Engineer: The binder covers a mostly helical surface, with an adjoining loop, on a bacterial HEPN domain-containing protein.

The target sequence is: MNKNDLESLSAIRFNEAKCLLDNGFYHGAYYLCGYSVECALKACIAKTFQQHEFPNKKIVMDSYTHDLSQLLKIANLHQTLQNDLRSDSSLEINWTVVKDWSEQFRYENNISQAMAEQLRDAVGDQNSGVLKWVKAHW

The starting minibinder, 73 residues long, is: SAREFMRRLGGNLDRVAALTARPGVSPADRALLRQLDSFIKFRQALVRNGADADIVRDKIGVATRLLSELEAQ

Modelled complex:
């Protein structure tokens, strides 16, 4: 799957998450919402291959993860994000919420409406959403 | 422990309420305080649902630091 496919998939998963949330399917909305960020970070990683660099086996193998913090490091965006968090408190809150999905709750069967809404807002906020931030770097 | 985390989160909600009640709160600070209120309540929900203590502890620290910065203004 190439960079353009991953960019498209990110948008598709987020729109599907919003639809599921609107219809009361909170665990599906929560899962797809976090997965949209995963796809966007993978698009950032795929960008490095399009710059005529030989694929590193370790980078390819490490990219088969759902750990968003690890994907951020593979994309060489960790320090950039840390710098931006210091100047945007809203983004810091939103990234903290997104890390919950990555660290523990991706597979949780009992996701409340409040949990799904909080992740949707953290990912999709038009000013300080995590998805907007990642898209600025793909 | 879950009891300790709920106590800390409750204290942070009291601080949000106190800051929100201040006269002259800017629209930007009001928006951030609303975001913090939702964030803290979400953490309470995570603790009630059995979230790993280490994950919750790190996030309590974020809220506590941001509240201190707002209080210092």

How do they meet?

Analyst: Mainly through the binder's second and third helices. Its Leu36, Phe39 and Leu66 gather around target Ile93, while its Arg43, Lys59 and Arg65 form salt bridges with acidic target residues. Every structure and outcome here is a computed prediction, with no laboratory measurement behind it. Each step makes substitutions in the best design so far, the incumbent, which is replaced only when a variant beats it.

Engineer: What is the expected effect of changing binder Lys59 to Ile?

Analyst: It is expected to diminish binding greatly. On helix 3, the lysine lies against target Thr96 and pairs with Asp100 and Glu103. Isoleucine only grazes Thr96 and Asp100, and probably suits this polar patch poorly.

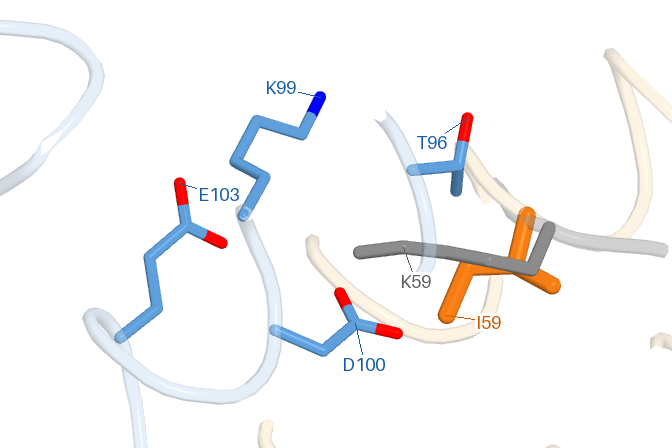
Binder Lys59 to Ile, with the old side chain gray, the new one orange, and target Thr96, Lys99, Asp100 and Glu103 blue. Here and below, any dashes link polar atoms that lie close in one sampled model; the discussion ignores those that don't recur across predictions.

Engineer: How does Gln35 to Thr with Leu46 to Tyr stack up against the incumbent?

Analyst: Far behind it in predicted binding. On helix 2, Gln35 hydrogen-bonds to target Ser90 and Asn94, and Leu46 rests on target Phe105 and Met115. The variant cannot be placed reliably, so its contacts are unknown, and neither substitution can be singled out.

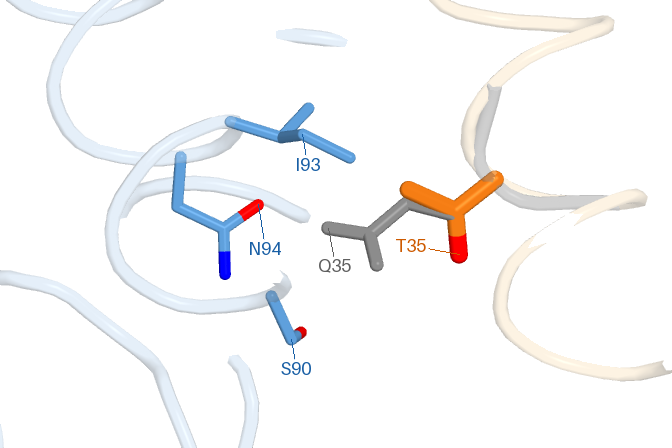
Gln35 to Thr, overlaid on the earlier pose, with target Ser90, Ile93 and Asn94.

Engineer: What happens when the binder carries Phe39 to Ile?

Analyst: Binding probably deteriorates. The helix 2 ring covers target Ile93, Thr96 and Val97, whereas isoleucine misses Thr96. Binder Gln35 also loses its hydrogen bond to the backbone of target Ser90, so the branched side chain may disturb the fit nearby.

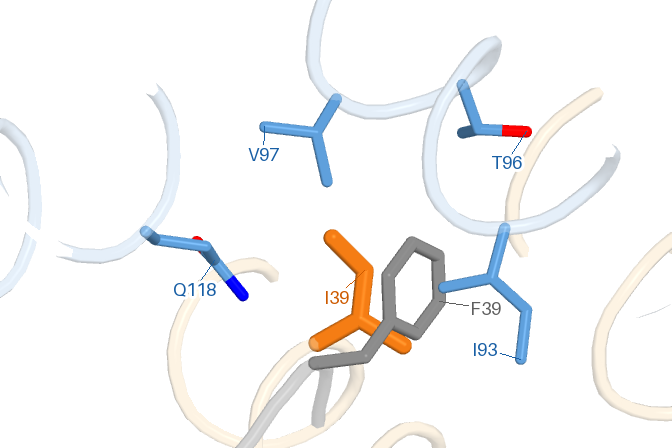
Phe39 to Ile, with target Ile93, Thr96, Val97 and Gln118.

Engineer: Would Asn49 to Met hurt the binder's grip?

Analyst: No, it is predicted to improve it. The helix 2 asparagine only brushes target Asn110 and Met115. Methionine, longer and nonpolar, settles against Phe105, Glu108 and Met115, plausibly burying more surface, and the backbone of binder Gly50 gains a hydrogen bond to target Gln104. Met49 is carried forward.

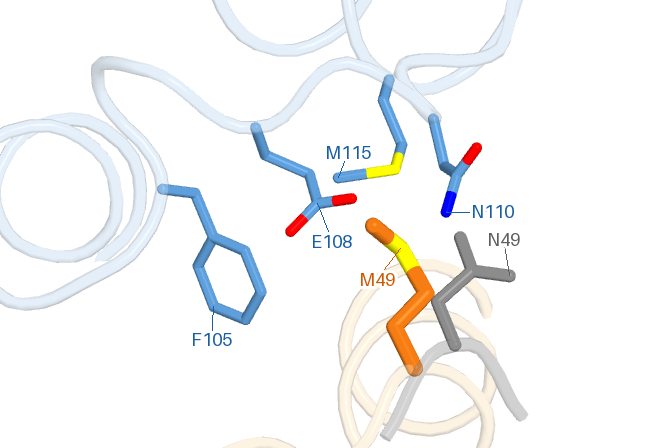
Asn49 to Met, with target Phe105, Glu108, Asn110 and Met115.

Engineer: Is Leu32 to Arg with Asp58 to Asn expected to enhance or reduce affinity?

Analyst: It is expected to reduce it sharply. Leu32 on helix 2 sits against target Ser89, while arginine merely skims Ser90. Position 58 on helix 3 makes no lasting contact either way. Elsewhere, the binder's backbone hydrogen bonds to target Gln104 disappear.

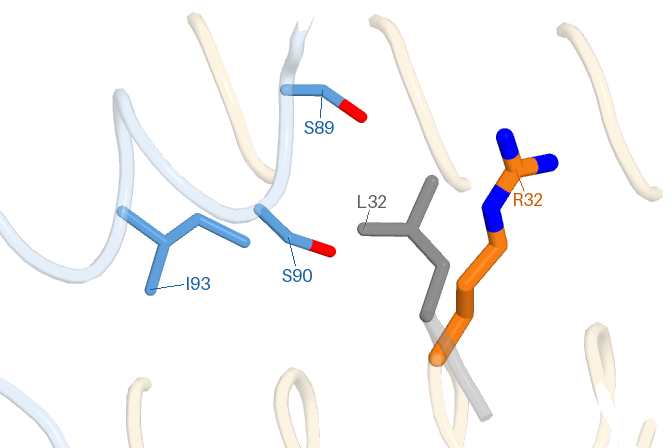
Leu32 to Arg, with target Ser89, Ser90 and Ile93.

Engineer: After Met49 to Trp, does the binder attach better?

Analyst: No, it is predicted to attach far less well. Tryptophan keeps target Met115 but trades Phe105 and Glu108 for Asn110, and binder Gly50 loses its bond to target Gln104. The rigid double ring may be too bulky here.

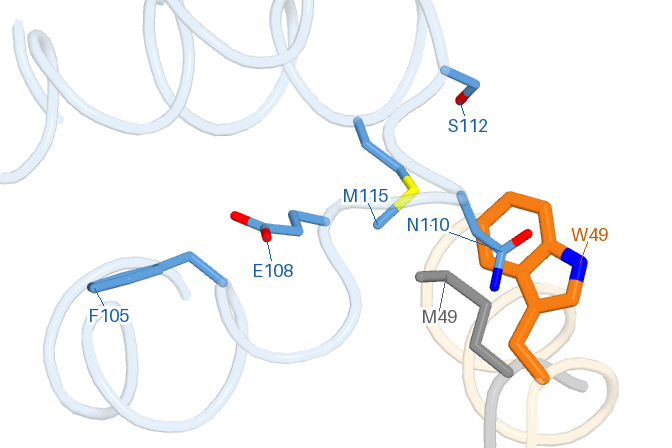
Met49 to Trp, with target Phe105, Glu108, Asn110 and Met115.

Engineer: What effect should Asp52 to Lys have?

Analyst: It is expected to diminish binding greatly. This binder loop residue gives up a backbone hydrogen bond to target Gln104 and leans on Tyr107 instead. Binder Arg43 also exchanges its salt bridge with target Asp100 for a hydrogen bond to Gln118, suggesting a wider rearrangement.

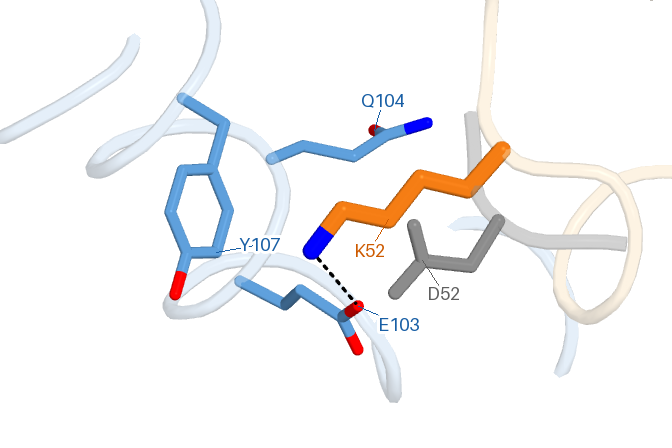
Asp52 to Lys, with target Glu103, Gln104 and Tyr107.

Engineer: How does Leu32 to Arg alone compare with the incumbent?

Analyst: Far behind it, as modelled. Leucine's packing against target Ser89 gives way to glancing contact with Ser89 and Ser90. This substitution is therefore damaging even without the change at binder Asp58, perhaps because a long, charged side chain cannot settle there.

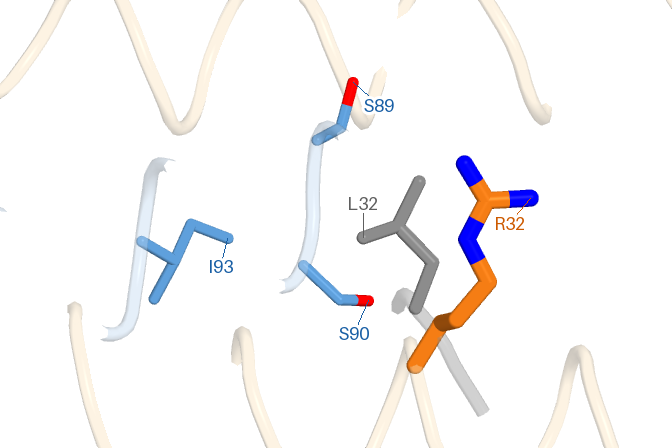
Leu32 to Arg, with target Ser89, Ser90 and Ile93.

Engineer: What happens to binding with Asp52 to Asn?

Analyst: It probably deteriorates severely. Despite its similar shape, asparagine loses the backbone bond to target Gln104, and binder Arg43 again leaves target Asp100. Both replacements remove a negative charge, which may help position the binder's loop.

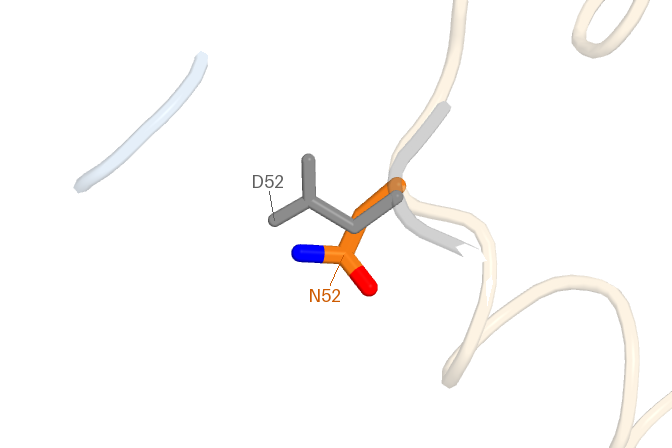
Asp52 to Asn, with the old binder overlaid on the new pose and no target residue near enough to draw.

Engineer: Would Ile55 to Ser hurt the grip?

Analyst: Yes, it is predicted to weaken it greatly. The helix 3 isoleucine nestles against target Glu103 and Gln104. Serine offers a hydrogen bond to Glu103, but that apparently cannot replace the packing, and binder Leu46 and Met49 both lose target Phe105.

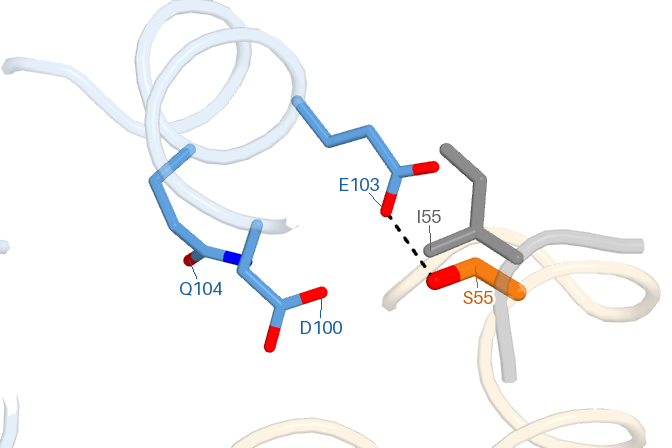
Ile55 to Ser, with target Asp100, Glu103 and Gln104.

Engineer: Is Leu32 to Arg with Asp52 to Lys likely to enhance or reduce affinity?

Analyst: It is expected to reduce it heavily, as each does alone. The original residues touch target Ser89 and Gln104 respectively, but no dependable arrangement emerges for the variant, so its contacts cannot be described.

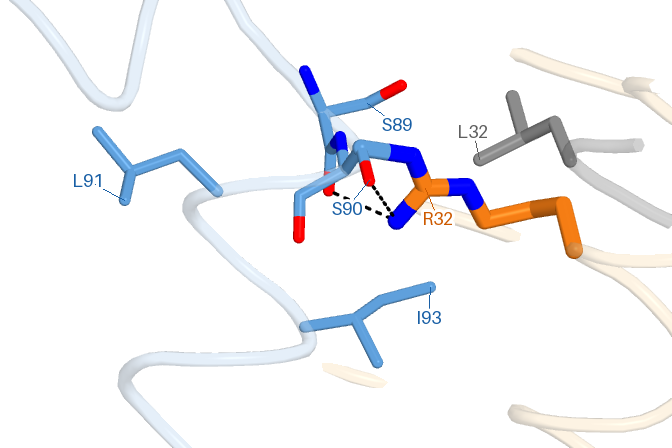
Leu32 to Arg, with target Ser89, Ser90, Leu91 and Ile93.

Engineer: Does the binder attach better after Arg43 to Lys?

Analyst: No, its predicted attachment is much poorer. Both side chains reach from helix 2 to form a salt bridge with target Asp100, so the contacts do not explain the drop.

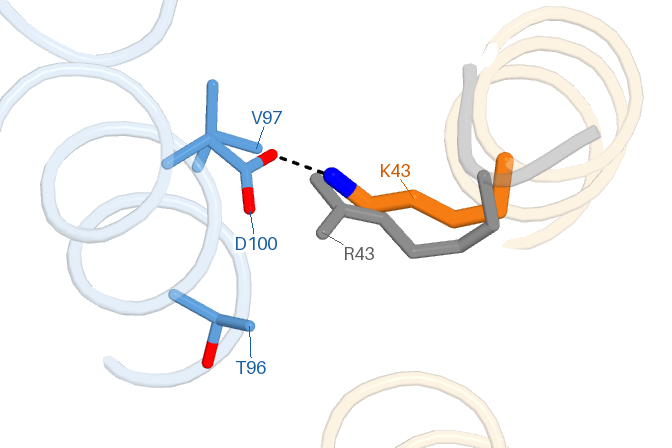
Arg43 to Lys, with target Thr96, Val97 and Asp100.

Engineer: What is the expected effect of Arg43 to Ile with Met49 to His?

Analyst: It is expected to enhance binding greatly. Ile43 gives up the salt bridge to target Asp100 and makes no stable contact. His49 keeps target Glu108 and Met115, loses Phe105, and hydrogen-bonds to the backbone of Asn110. Binder Ala45, Leu46 and Ile55 gain packing on target Met115, Gln104 and Asp100 respectively, so the helices may sit better. The credit belongs to the pair, and both enter the incumbent.

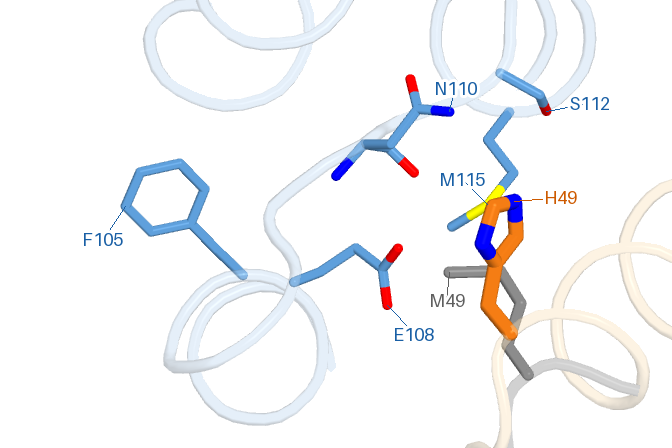
Met49 to His, with target Phe105, Glu108, Asn110 and Met115.

Engineer: How does His49 to Leu stack up against that incumbent?

Analyst: Roughly level in predicted binding, so His49 stays. Leucine lies against target Asn110 and Met115 without the hydrogen bond or the Glu108 contact, suggesting that neither is essential.

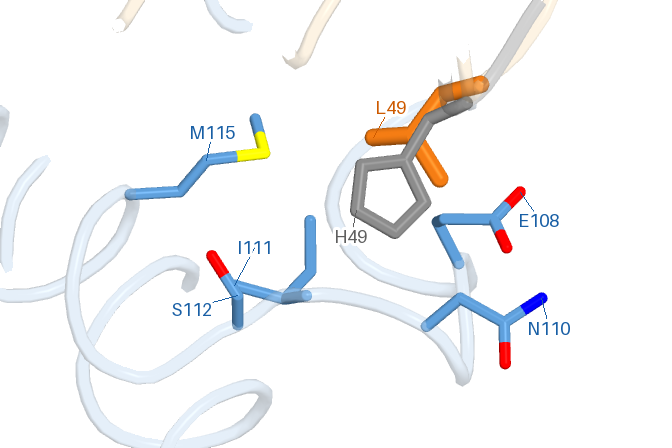
His49 to Leu, with target Glu108, Asn110, Ser112 and Met115.

Engineer: What happens when the binder carries Phe39 to Gly?

Analyst: Binding probably stays level, and Phe39 is retained. Glycine loses target Ile93, Thr96 and Val97, while binder Leu32 gains target Ser90 and binder Phe42 gains target Tyr30. These may compensate, but the contacts do not fully explain why glycine is tolerated here when isoleucine sets an earlier incumbent back.

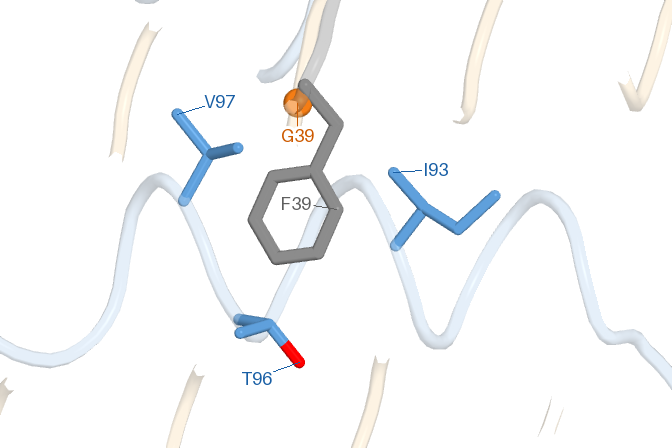
Phe39 to Gly, with target Ile93, Thr96 and Val97.

Engineer: Would Leu32 to Tyr with Val62 to Asn hurt the grip?

Analyst: Yes, it is predicted to weaken it. Tyrosine keeps target Ser89 and adds Ile93, while asparagine on helix 3 keeps target Thr96 but loses Glu92. Either the ring's bulk or the loss of valine's nonpolar surface could be responsible.

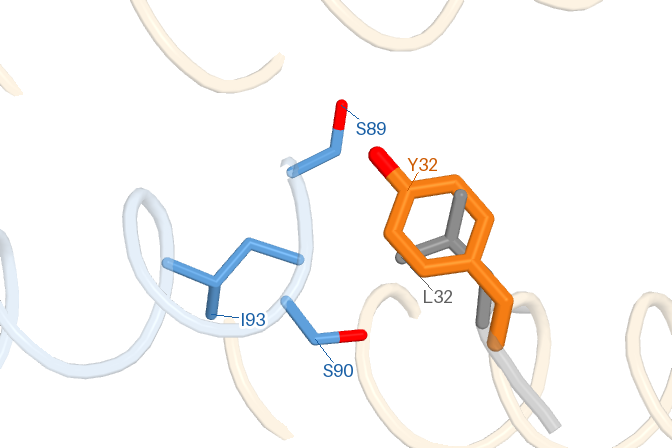
Leu32 to Tyr, with target Ser89, Ser90 and Ile93.

Engineer: Is Leu66 to Pro expected to enhance or reduce affinity?

Analyst: It is expected to reduce it steeply. Leucine's hydrophobic contact with target Ile93 vanishes. Proline also lacks the backbone hydrogen that a helix relies on, so it may distort helix 3.

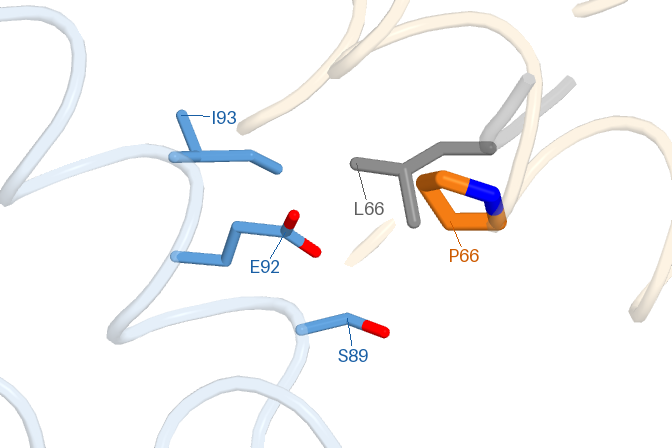
Leu66 to Pro, with target Ser89, Glu92 and Ile93.

Engineer: After Ala45 to Glu with Lys59 to Asn, does the binder attach better?

Analyst: No, it is predicted to attach about as before, so neither is kept. On helix 2, Glu45 retains target Met115 and adds a hydrogen bond to Ser112. Asn59 still touches target Thr96 but loses the bond to its backbone and the salt bridge to Asp100. It also removes a positive charge near target Lys99, so gains and losses may cancel.

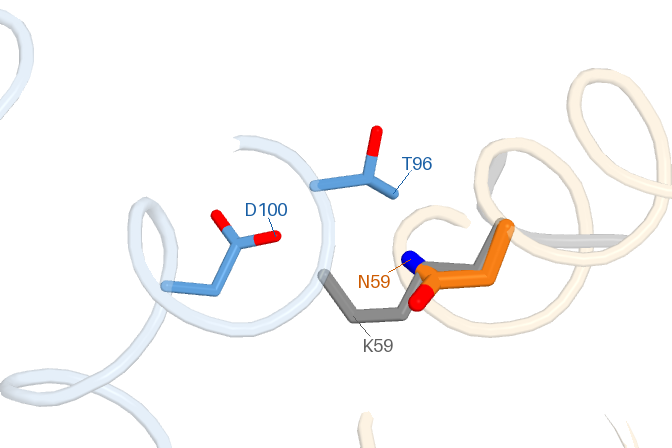
Lys59 to Asn, with target Thr96 and Asp100.

Engineer: Which design comes out best overall?

Analyst: The one carrying Arg43 to Ile and Asn49 to His, the latter by way of methionine. Its predicted binding is far better than the starting design's, and its interface is modelled with confidence.

Its sequence is: SAREFMRRLGGNLDRVAALTARPGVSPADRALLRQLDSFIKFIQALVRHGADADIVRDKIGVATRLLSELEAQ

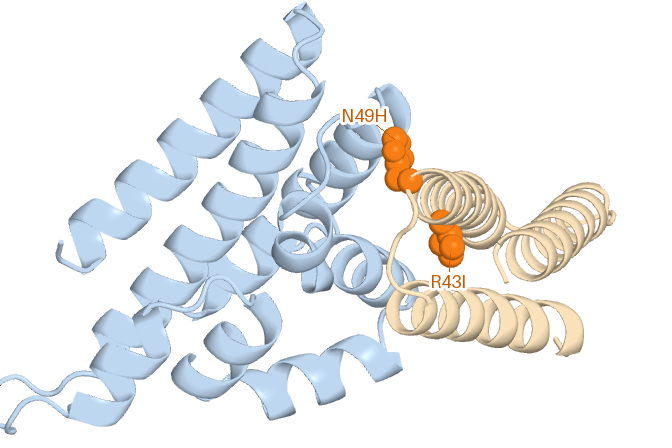
The final complex, with the target pale blue, the binder pale orange, and the substituted Ile43 and His49 side chains as orange spheres.

Engineer: So what does this target want from a binder?

Analyst: The predictions favor nonpolar packing around target Ser89 and Ile93, supplied by binder Leu32, Leu36 and Leu66, with Gln35 adding hydrogen bonds. They also favor aspartate at binder position 52, isoleucine over serine at 55, and a medium-sized side chain at 49 that reaches target Met115. Histidine or leucine there, paired with Ile43, fares best.

Salt bridges are a less certain guide. The best design has them from binder Asp58, Lys59 and Arg65 to target Lys99, Asp100 and Glu92, yet it does without Arg43, and Asn59 is tolerated alongside Glu45. Its Phe39 ring also appears dispensable.

In the binder, the predictions argue against arginine at 32, isoleucine at 39 or 59, lysine at 43, tryptophan at 49, lysine or asparagine at 52, and proline at 66.